Mutating an antibody Fv against a WXG100 family protein

The target was a WXG100 family type VII secretion target from a Planctomycetaceae bacterium: MARHSGGIQSGVGRLKEAWDDLATRWGQTRDYWQDANARRFEDEELQKIADELERVLPVISRMSQVIAQAERELGDNQR

The starting Fv was: VH: EVKLLESGPGLVQPSQTLSLTCTVSGFSLSKYAVSWVRQPPGKGLEWIAAITPKGDTYYNSALKSRLSINRDTSKSQVFLKMNSLQTEDTAIYFCTRGYDRGQLDYWGPGTMVTVSS VL: DIQMTQSPPSLSASLGDKVTITCQASQDIEGYLAWYQQKPGKAPRQLIRYADILGLGTPSRFSGSGSGRDFSFSISNVASEDIASYYCLQDDDPYTFGAGTKLEIK

Backbone model:
């Protein structure tokens, strides 16, 4: 039986890893890009993405856990 | 550019009321909450109060009876008042953006308040 | 109110070490825990949010883990610029800082 929630959790993990890589690289970029355009990009784009990710990732993770638990209970009943 | 800047009296006497102002720029108080956090010299951080975009106010329960937070949205200012000051209220007072999860991302430089006779 | 127990209160490390700091919450806070760095005379800087998500500009040698009540923060390959105090913050309801951990380099 296929586990549909496994694909969701793998996708959440990849998104988190991509964000962490972006966040680190942005810090390195800011070491030499320090003008008003860099600050505006950080404040108006990147920080808002960080806020949205924190709002969404926990919800997606909780939903995938609920789906995985339901699939395990259904699989256990069927043999 | 998101900025927060605290201003206050520096030195105050015991039993007086502290009045602090946080002036913000680069964001609207109708969209983001602002909190106050203090730090006594050589000690840790303590969250003390917040005001939300809707104007709701929240306080540290240990300090609540002495605190009042309000704002003037048109001037981009948040105000903190603390009554009945004692020497243990001596601290650096920071304003910072947020009240909700994942916030406290932008901070002012802090302002020192010394409570002494 | 949610209490946060942070340990140790201080650490001494050599350059290149891995150090670990812990925080324990008095109740289940899921993953609603952040980590802050504060250098002397400066405002705190957010390093990690939601237990293990790097804040913007955070070097990858910093990491967090945990959920529920027990949380850890680690610095791999400690560098001289990591001399600071570190604080956990529960941001579930509404905010409580841990007591802090001062990191010094031997």
């Amino acid at each position: 039986m296929a586990r549909h929630s496994g694909g969701i959790q793998s996708g959440v993990g990849r998104l988190k890893e991509a964000w962490d890589d972006l966040a680190t690289r942005w810090g390195q970029t800011r070491d030499y890009w320090q003008d008003a355009n860099a600050r505006r990009f950080e404040d108006e784009e990147l920080q808002k993405i960080a806020d949205e990710l924190e709002r969404v990732l926990p919800v997606i993770s909780r939903m995938s856990q609920v789906i995985a638990q339901a699939e395990r209970e259904l699989g256990d009943n069927q043999r | 550019e998101v900025k927060l800047l605290e201003s206050g009296p520096g030195l105050v006497q015991p039993s007086q009321t502290l009045s602090l102002t946080c002036t913000v720029s680069g964001f609207s108080l109708s969209k983001y909450a602002v909190s106050w956090v203090r730090q006594p010299p050589g000690k840790g951080l303590e969250w003390i109060a917040a005001i939300t975009p809707k104007g709701d106010t929240y306080y540290n329960s240990a300090l609540k009876s002495r605190l009042s937070i309000n704002r003037d949205t048109s001037k981009s200012q948040v105000f903190l008042k603390m009554n009945s000051l004692q020497t243990e209220d001596t601290a650096i007072y920071f304003c910072t953006r947020g009240y909700d999860r994942g916030q406290l991302d932008y901070w002012g430089p802090g302002t020192m308040v010394t409570v002494s006779s | 109110d949610i209490q946060m127990t942070q340990s140790p209160p201080s650490l001494s490390a050599s350059l290149g070490d891995k150090v670990t700091i812990t925080c324990q919450a008095s109740q289940d806070i899921e993953g609603y825990l952040a980590w802050y760095q504060q250098k002397p005379g400066k405002a705190p800087r957010q390093l990690i949010r939601y237990a293990d998500i790097l804040g913007l500009g955070t070097p990858s040698r910093f990491s967090g883990s945990g959920s529920g009540r027990d949380f850890s923060f680690s610095i791999s390959n400690v560098a001289s610029e990591d001399i600071a105090s570190y604080y956990c913050l529960q941001d579930d309801d509404p905010y409580t800082f841990g007591a802090g951990t001062k990191l010094e380099i031997k």

The site was a helical surface running from Lys16 to Gly27 and from Arg39 to Arg62, mixing hydrophobic residues such as Trp19, Trp26 and Leu46 with acidic ones such as Asp43, Asp51 and Glu54. Antibody residues are numbered sequentially along each chain and prefixed H: (heavy) or L: (light); unprefixed residues are the target's. All structures and binding outcomes here were computed, and none came from an assay.

The first step changed L:glutamate 30 to asparagine and L:leucine 56 to serine, and was strongly disfavored by the calculation. L:Glu30 had formed a salt bridge with Arg62, while L:Leu56, in CDR-L2, had nestled against Trp19, Ala23, Trp26, Glu42 and Leu46. The variant could not be placed reliably, and either the lost charge or the lost hydrophobic bulk could have been responsible.

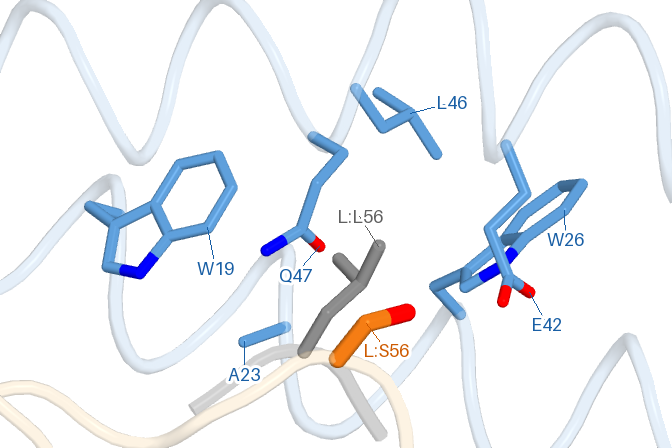
L:leucine 56 to serine, overlaid on the earlier pose near Trp19, Trp26 and Leu46, with the old side chain gray, the new one orange and target residues blue. Each close-up shows one of several predicted models, with close polar atoms joined by dashes; only those that persist from model to model count as bonds in the text.

Step 2 combined H:arginine 101 to lysine, L:arginine 49 to asparagine and L:leucine 54 to tyrosine. A much weaker binder was expected, with no dependable pose. H:Arg101 had only grazed Glu54, and L:Leu54 had rested on Asp20. Framework residue L:Arg49 had paired with Asp51 and Glu54, so removing its charge was a plausible, though unisolated, cause.

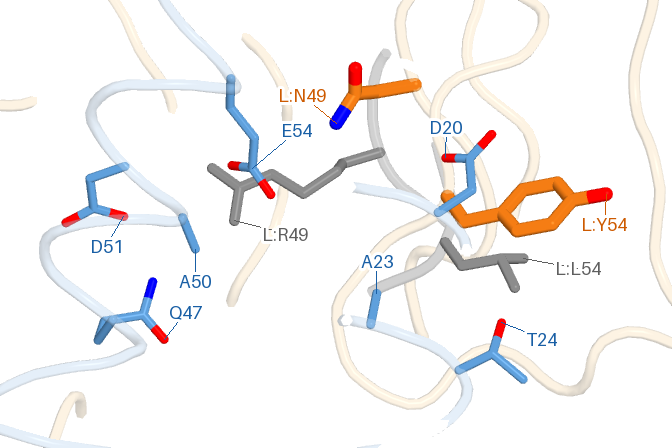
L:leucine 54 to tyrosine and L:arginine 49 to asparagine, with Asp20, Asp51 and Glu54.

Step 3, H:aspartate 105 to threonine with L:tyrosine 32 to proline, was predicted to be harmless but no gain. Threonine kept the contact with Gln47 without putting a negative charge beside Asp51. Proline traded light contacts with Pro58 and Arg62 for one with Glu54. Opposing effects may have canceled, and the starting Fv remained the working design.

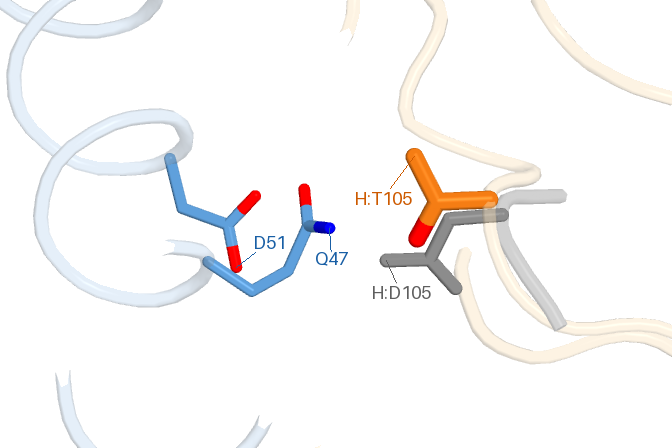
H:aspartate 105 to threonine, with Gln47 and Asp51.

In step 4, H:glycine 102 to alanine left predicted binding about level and was not kept. This CDR-H3 residue exchanged a backbone hydrogen bond to Glu54 for a packing contact. Elsewhere, H:Glu1 lost its salt bridge with Arg39.

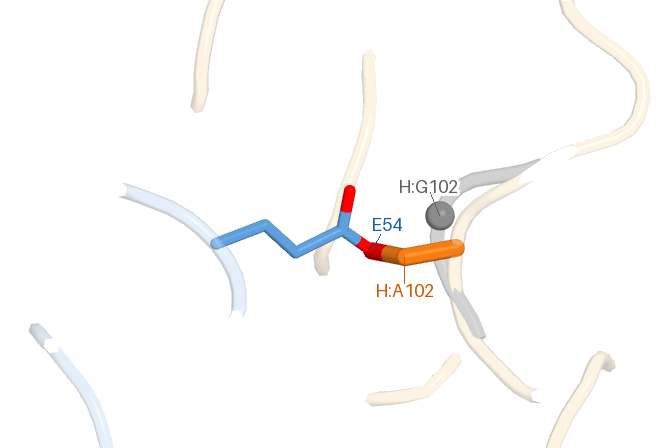
H:glycine 102 to alanine, with Glu54.

Step 5 made H:tyrosine 106 to arginine, L:leucine 54 to phenylalanine and L:leucine 56 to glutamine, a set predicted to be very harmful. H:Tyr106 had hydrogen-bonded to Asp43 and lain against Gln47, and glutamine brought a polar amide to a largely hydrophobic patch. With no trustworthy pose, the contributions could not be separated.

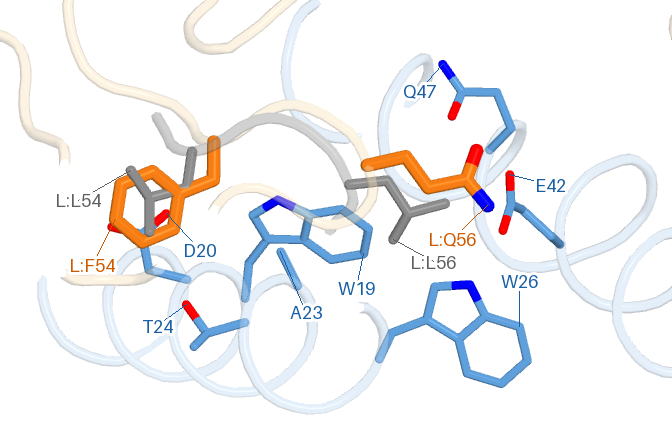
L:leucine 56 to glutamine and L:leucine 54 to phenylalanine, overlaid on the earlier pose near Trp19, Asp20 and Trp26.

Step 6 brought H:tyrosine 32 to tryptophan, L:glutamate 30 to aspartate and L:tyrosine 32 to tryptophan. The calculation disfavored it heavily and settled on no convincing complex. The tyrosines had sat at the margins, H:Tyr32 by Lys48 and L:Tyr32 by Pro58 and Arg62. Larger rings may have crowded the interface, or the shorter acid may have fallen short of Arg62.

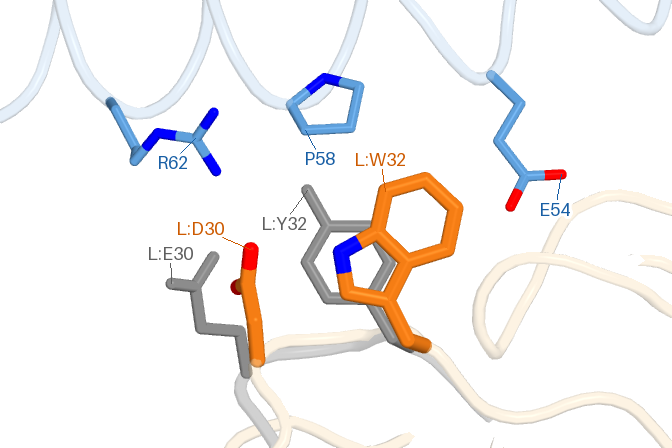
L:tyrosine 32 to tryptophan and L:glutamate 30 to aspartate, overlaid on the earlier pose near Pro58 and Arg62.

With L:glutamate 30 to glutamine, L:tyrosine 50 to glutamine and L:leucine 54 to serine, step 7 was expected to bind far more weakly. It removed the charge facing Arg62, the ring against Glu54 and Pro58, and the leucine side chain on Asp20. Any of these might have mattered, and the variant's position was uncertain.

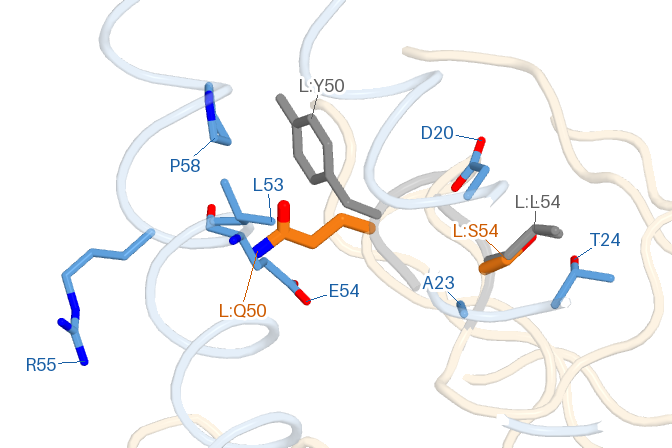
L:leucine 54 to serine and L:tyrosine 50 to glutamine, overlaid on the earlier pose near Asp20, Glu54 and Pro58.

Step 8 changed only L:leucine 56 to glycine, which was predicted to be very harmful. Losing this one side chain was enough to leave no reliable pose, suggesting that its burial against Trp19, Trp26 and Leu46 anchored the Fv.

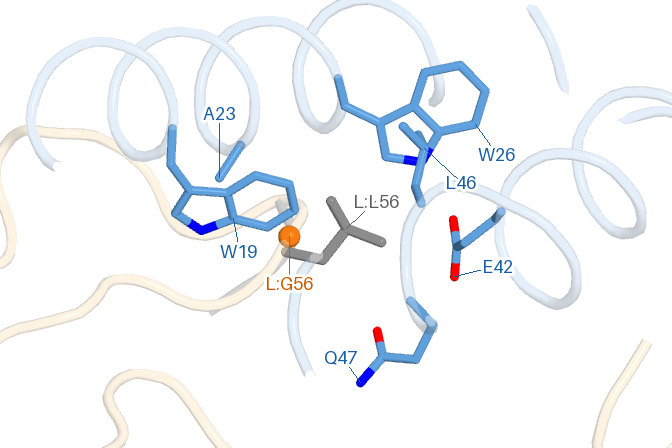
L:leucine 56 to glycine, overlaid on the earlier pose near Trp19, Trp26 and Leu46.

Step 9 paired H:glutamine 103 to serine with L:aspartate 91 to asparagine. It was favored by the calculation and became the working design. H:Gln103 had made no consistent contact, whereas serine hydrogen-bonded to Glu54 through backbone and side chain, as H:Gly102 lost its bond there. In CDR-L3, asparagine removed a negative charge near the same glutamate. Asp51 also gained partners, including a salt bridge from H:Arg97. Both mutations suited an acidic surface, but neither was tested alone.

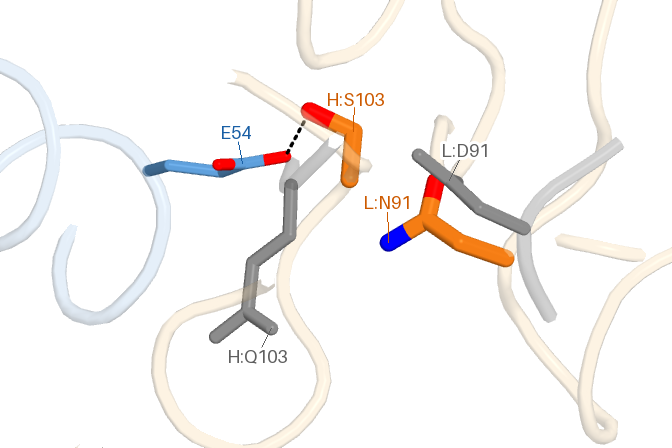
H:glutamine 103 to serine and L:aspartate 91 to asparagine, with Glu54.

Step 10, H:aspartate 105 to threonine by itself, was predicted to be helpful and was carried forward. The aspartate had hydrogen-bonded to Gln47 but sat close to Asp51. Threonine only brushed both, so relief of repulsion probably outweighed the lost bond. In step 3, the accompanying proline or the different background may have hidden this benefit.

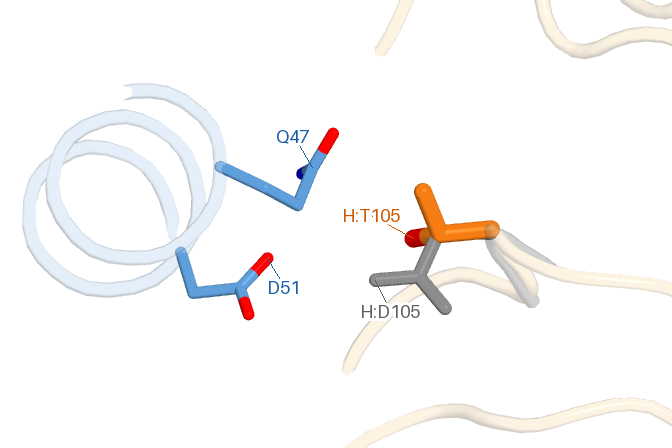
H:aspartate 105 to threonine, with Gln47 and Asp51.

Step 11 changed H:threonine 105 to leucine and L:glutamate 30 to phenylalanine, giving a much weaker expected binder. Leucine leaned on Gln47, but phenylalanine found no lasting contact to replace the Arg62 salt bridge. H:Arg97 also let go of Asp51, and H:Val2 of Asp43, perhaps because the bulkier leucine displaced the heavy chain.

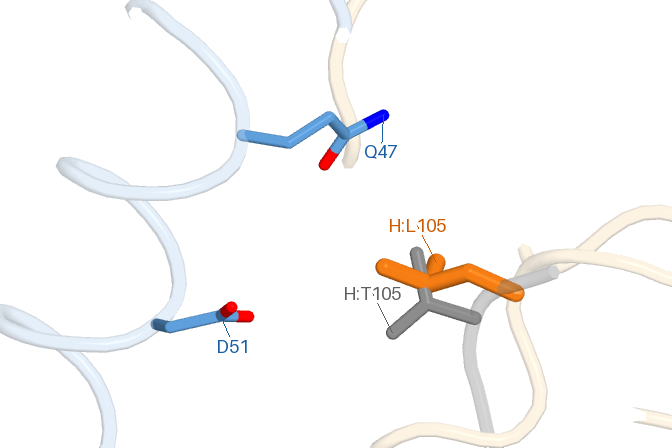
H:threonine 105 to leucine, with Gln47 and Asp51.

Step 12 combined H:arginine 97 to alanine, H:serine 103 to phenylalanine and H:tyrosine 106 to arginine, and the calculation strongly disfavored it. Alanine gave up the Asp51 salt bridge, and phenylalanine the hydrogen bonds to Glu54. H:Arg106 paired with Asp43 but approached the positive Arg39. That new salt bridge, and another from H:Asp100 to Arg55, apparently could not offset the losses.

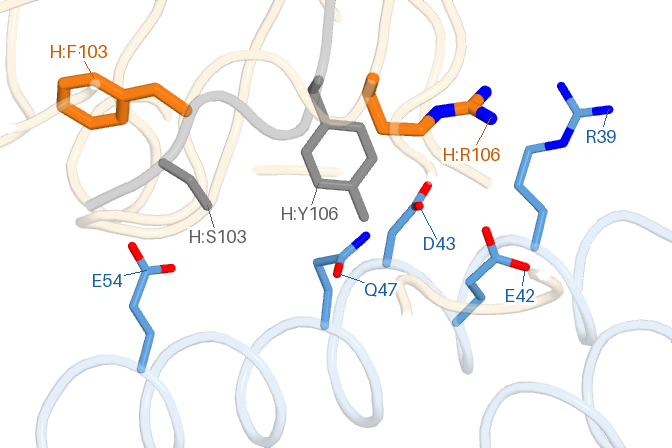
H:tyrosine 106 to arginine and H:serine 103 to phenylalanine, with Arg39, Asp43 and Glu54.

In step 13, H:tyrosine 99 to lysine made no clear difference to predicted binding, and the working design stood. Tyrosine had lain across Asp51, Glu54 and Arg55, hydrogen-bonding to Glu54 and the Arg55 backbone. Lysine merely skimmed Asp51 and Glu52. Either the tyrosine contacts were worth little or a positive charge near the acids compensated.

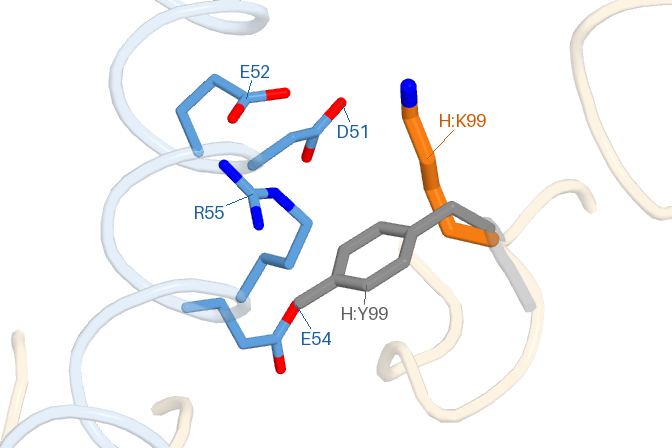
H:tyrosine 99 to lysine, with Asp51, Glu52, Glu54 and Arg55.

Step 14 made H:threonine 52 to aspartate, H:tyrosine 99 to isoleucine and L:isoleucine 53 to methionine. The result was expected to be a stronger binder and became the working design. Position H:52 made no sustained target contact before or after, while H:Ile99 kept the tyrosine's packing without its hydrogen bonds. L:Met53 stayed against Trp19 and Leu53, exchanging Lys16 and Leu57 for Ala50. Hydrogen bonds appeared from the H:Val2 backbone to Arg39 and from L:Arg49 to Gln47. Flexible methionine may have fitted the hydrophobic surface better, but no mutation could be credited individually.

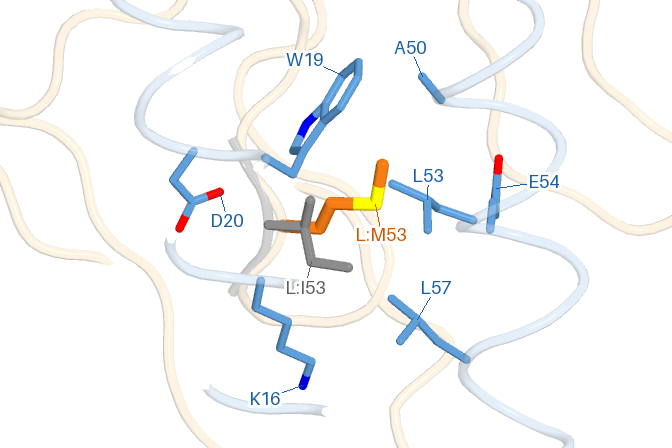
L:isoleucine 53 to methionine, with Trp19, Ala50, Leu53 and Leu57.

Step 15 applied L:leucine 56 to glycine to this design, and it was predicted to be harmful, though less so than in step 8. A pose survived, perhaps held by the improved interface elsewhere. Glycine made only glancing contact with Trp19, Ala23, Trp26 and Glu42, and nearby L:Thr58 lost its backbone hydrogen bond to Thr24. The leucine stayed.

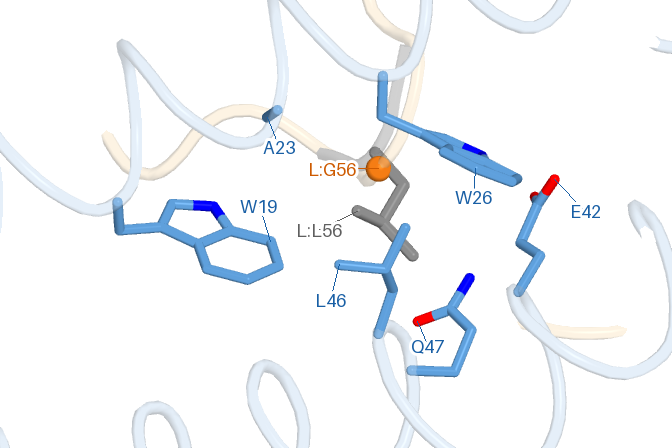
L:leucine 56 to glycine, with Trp19, Ala23, Trp26 and Leu46.

Step 16, H:lysine 31 to serine with H:isoleucine 99 to threonine, was neutral in the calculation and was not adopted. Serine lost a faint contact with Arg55, and threonine retained Asp51 but not Glu54 or Arg55. This again suggested that H:99 tolerated varied side chains.

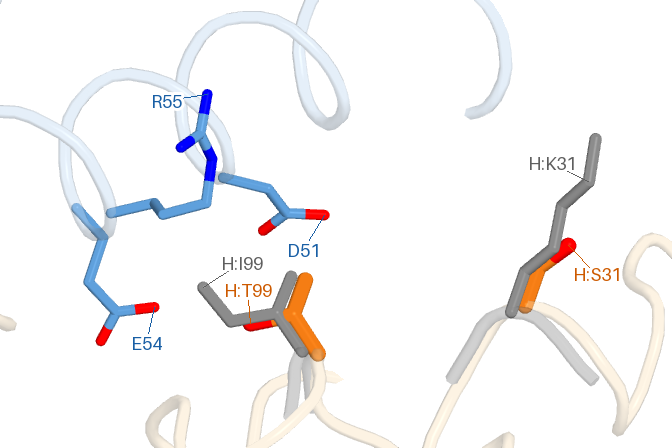
H:isoleucine 99 to threonine and H:lysine 31 to serine, with Asp51, Glu54 and Arg55.

The best design was that of step 14, with a confidently modelled interface and far better predicted binding than the start. It carried H:Asp52, H:Ile99, H:Ser103, H:Thr105, L:Met53 and L:Asn91.

Its sequence was: VH: EVKLLESGPGLVQPSQTLSLTCTVSGFSLSKYAVSWVRQPPGKGLEWIAAIDPKGDTYYNSALKSRLSINRDTSKSQVFLKMNSLQTEDTAIYFCTRGIDRGSLTYWGPGTMVTVSS VL: DIQMTQSPPSLSASLGDKVTITCQASQDIEGYLAWYQQKPGKAPRQLIRYADMLGLGTPSRFSGSGSGRDFSFSISNVASEDIASYYCLQNDDPYTFGAGTKLEIK

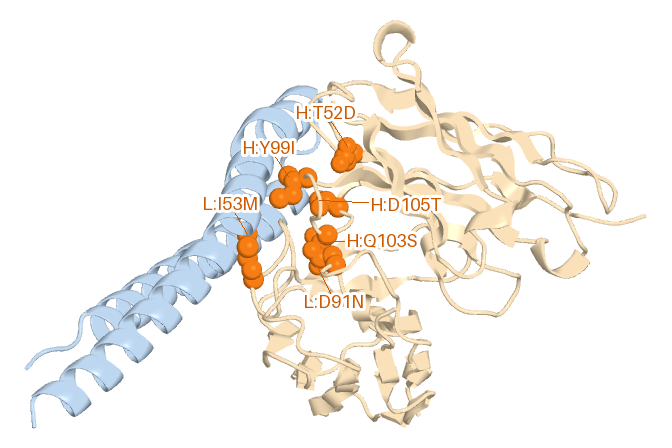
The whole final complex, with the target pale blue, the binder pale orange and side chains that differ from the start as orange spheres.

On this target, the predictions favored a hydrophobic anchor beside a polar patch. The clearest preference was leucine at L:56 against Trp19, Trp26 and Leu46. Glycine alone was disfavored there, as were combinations containing serine or glutamine. Methionine at L:53 covered adjacent hydrophobic surface, and the CDR-L2 backbone hydrogen-bonded to the same helix.

Around Asp51 and Glu54, the predictions favored positive charges and neutral hydrogen-bond donors: arginine at L:49 and H:97, serine at H:103, threonine at H:105 and asparagine at L:91. Only the threonine's benefit was isolated. Aspartate facing these acids was the feature to avoid, and bulky replacements at H:103 or H:105 appeared only in disfavored designs. H:99 accepted aromatic, aliphatic, polar and positive residues.

At the edges, the predictions favored keeping L:Glu30 opposite Arg62, H:Tyr106 on Asp43 and L:Leu54 on Asp20. Every variant replacing one of them was predicted to bind far more weakly, although each also carried other mutations.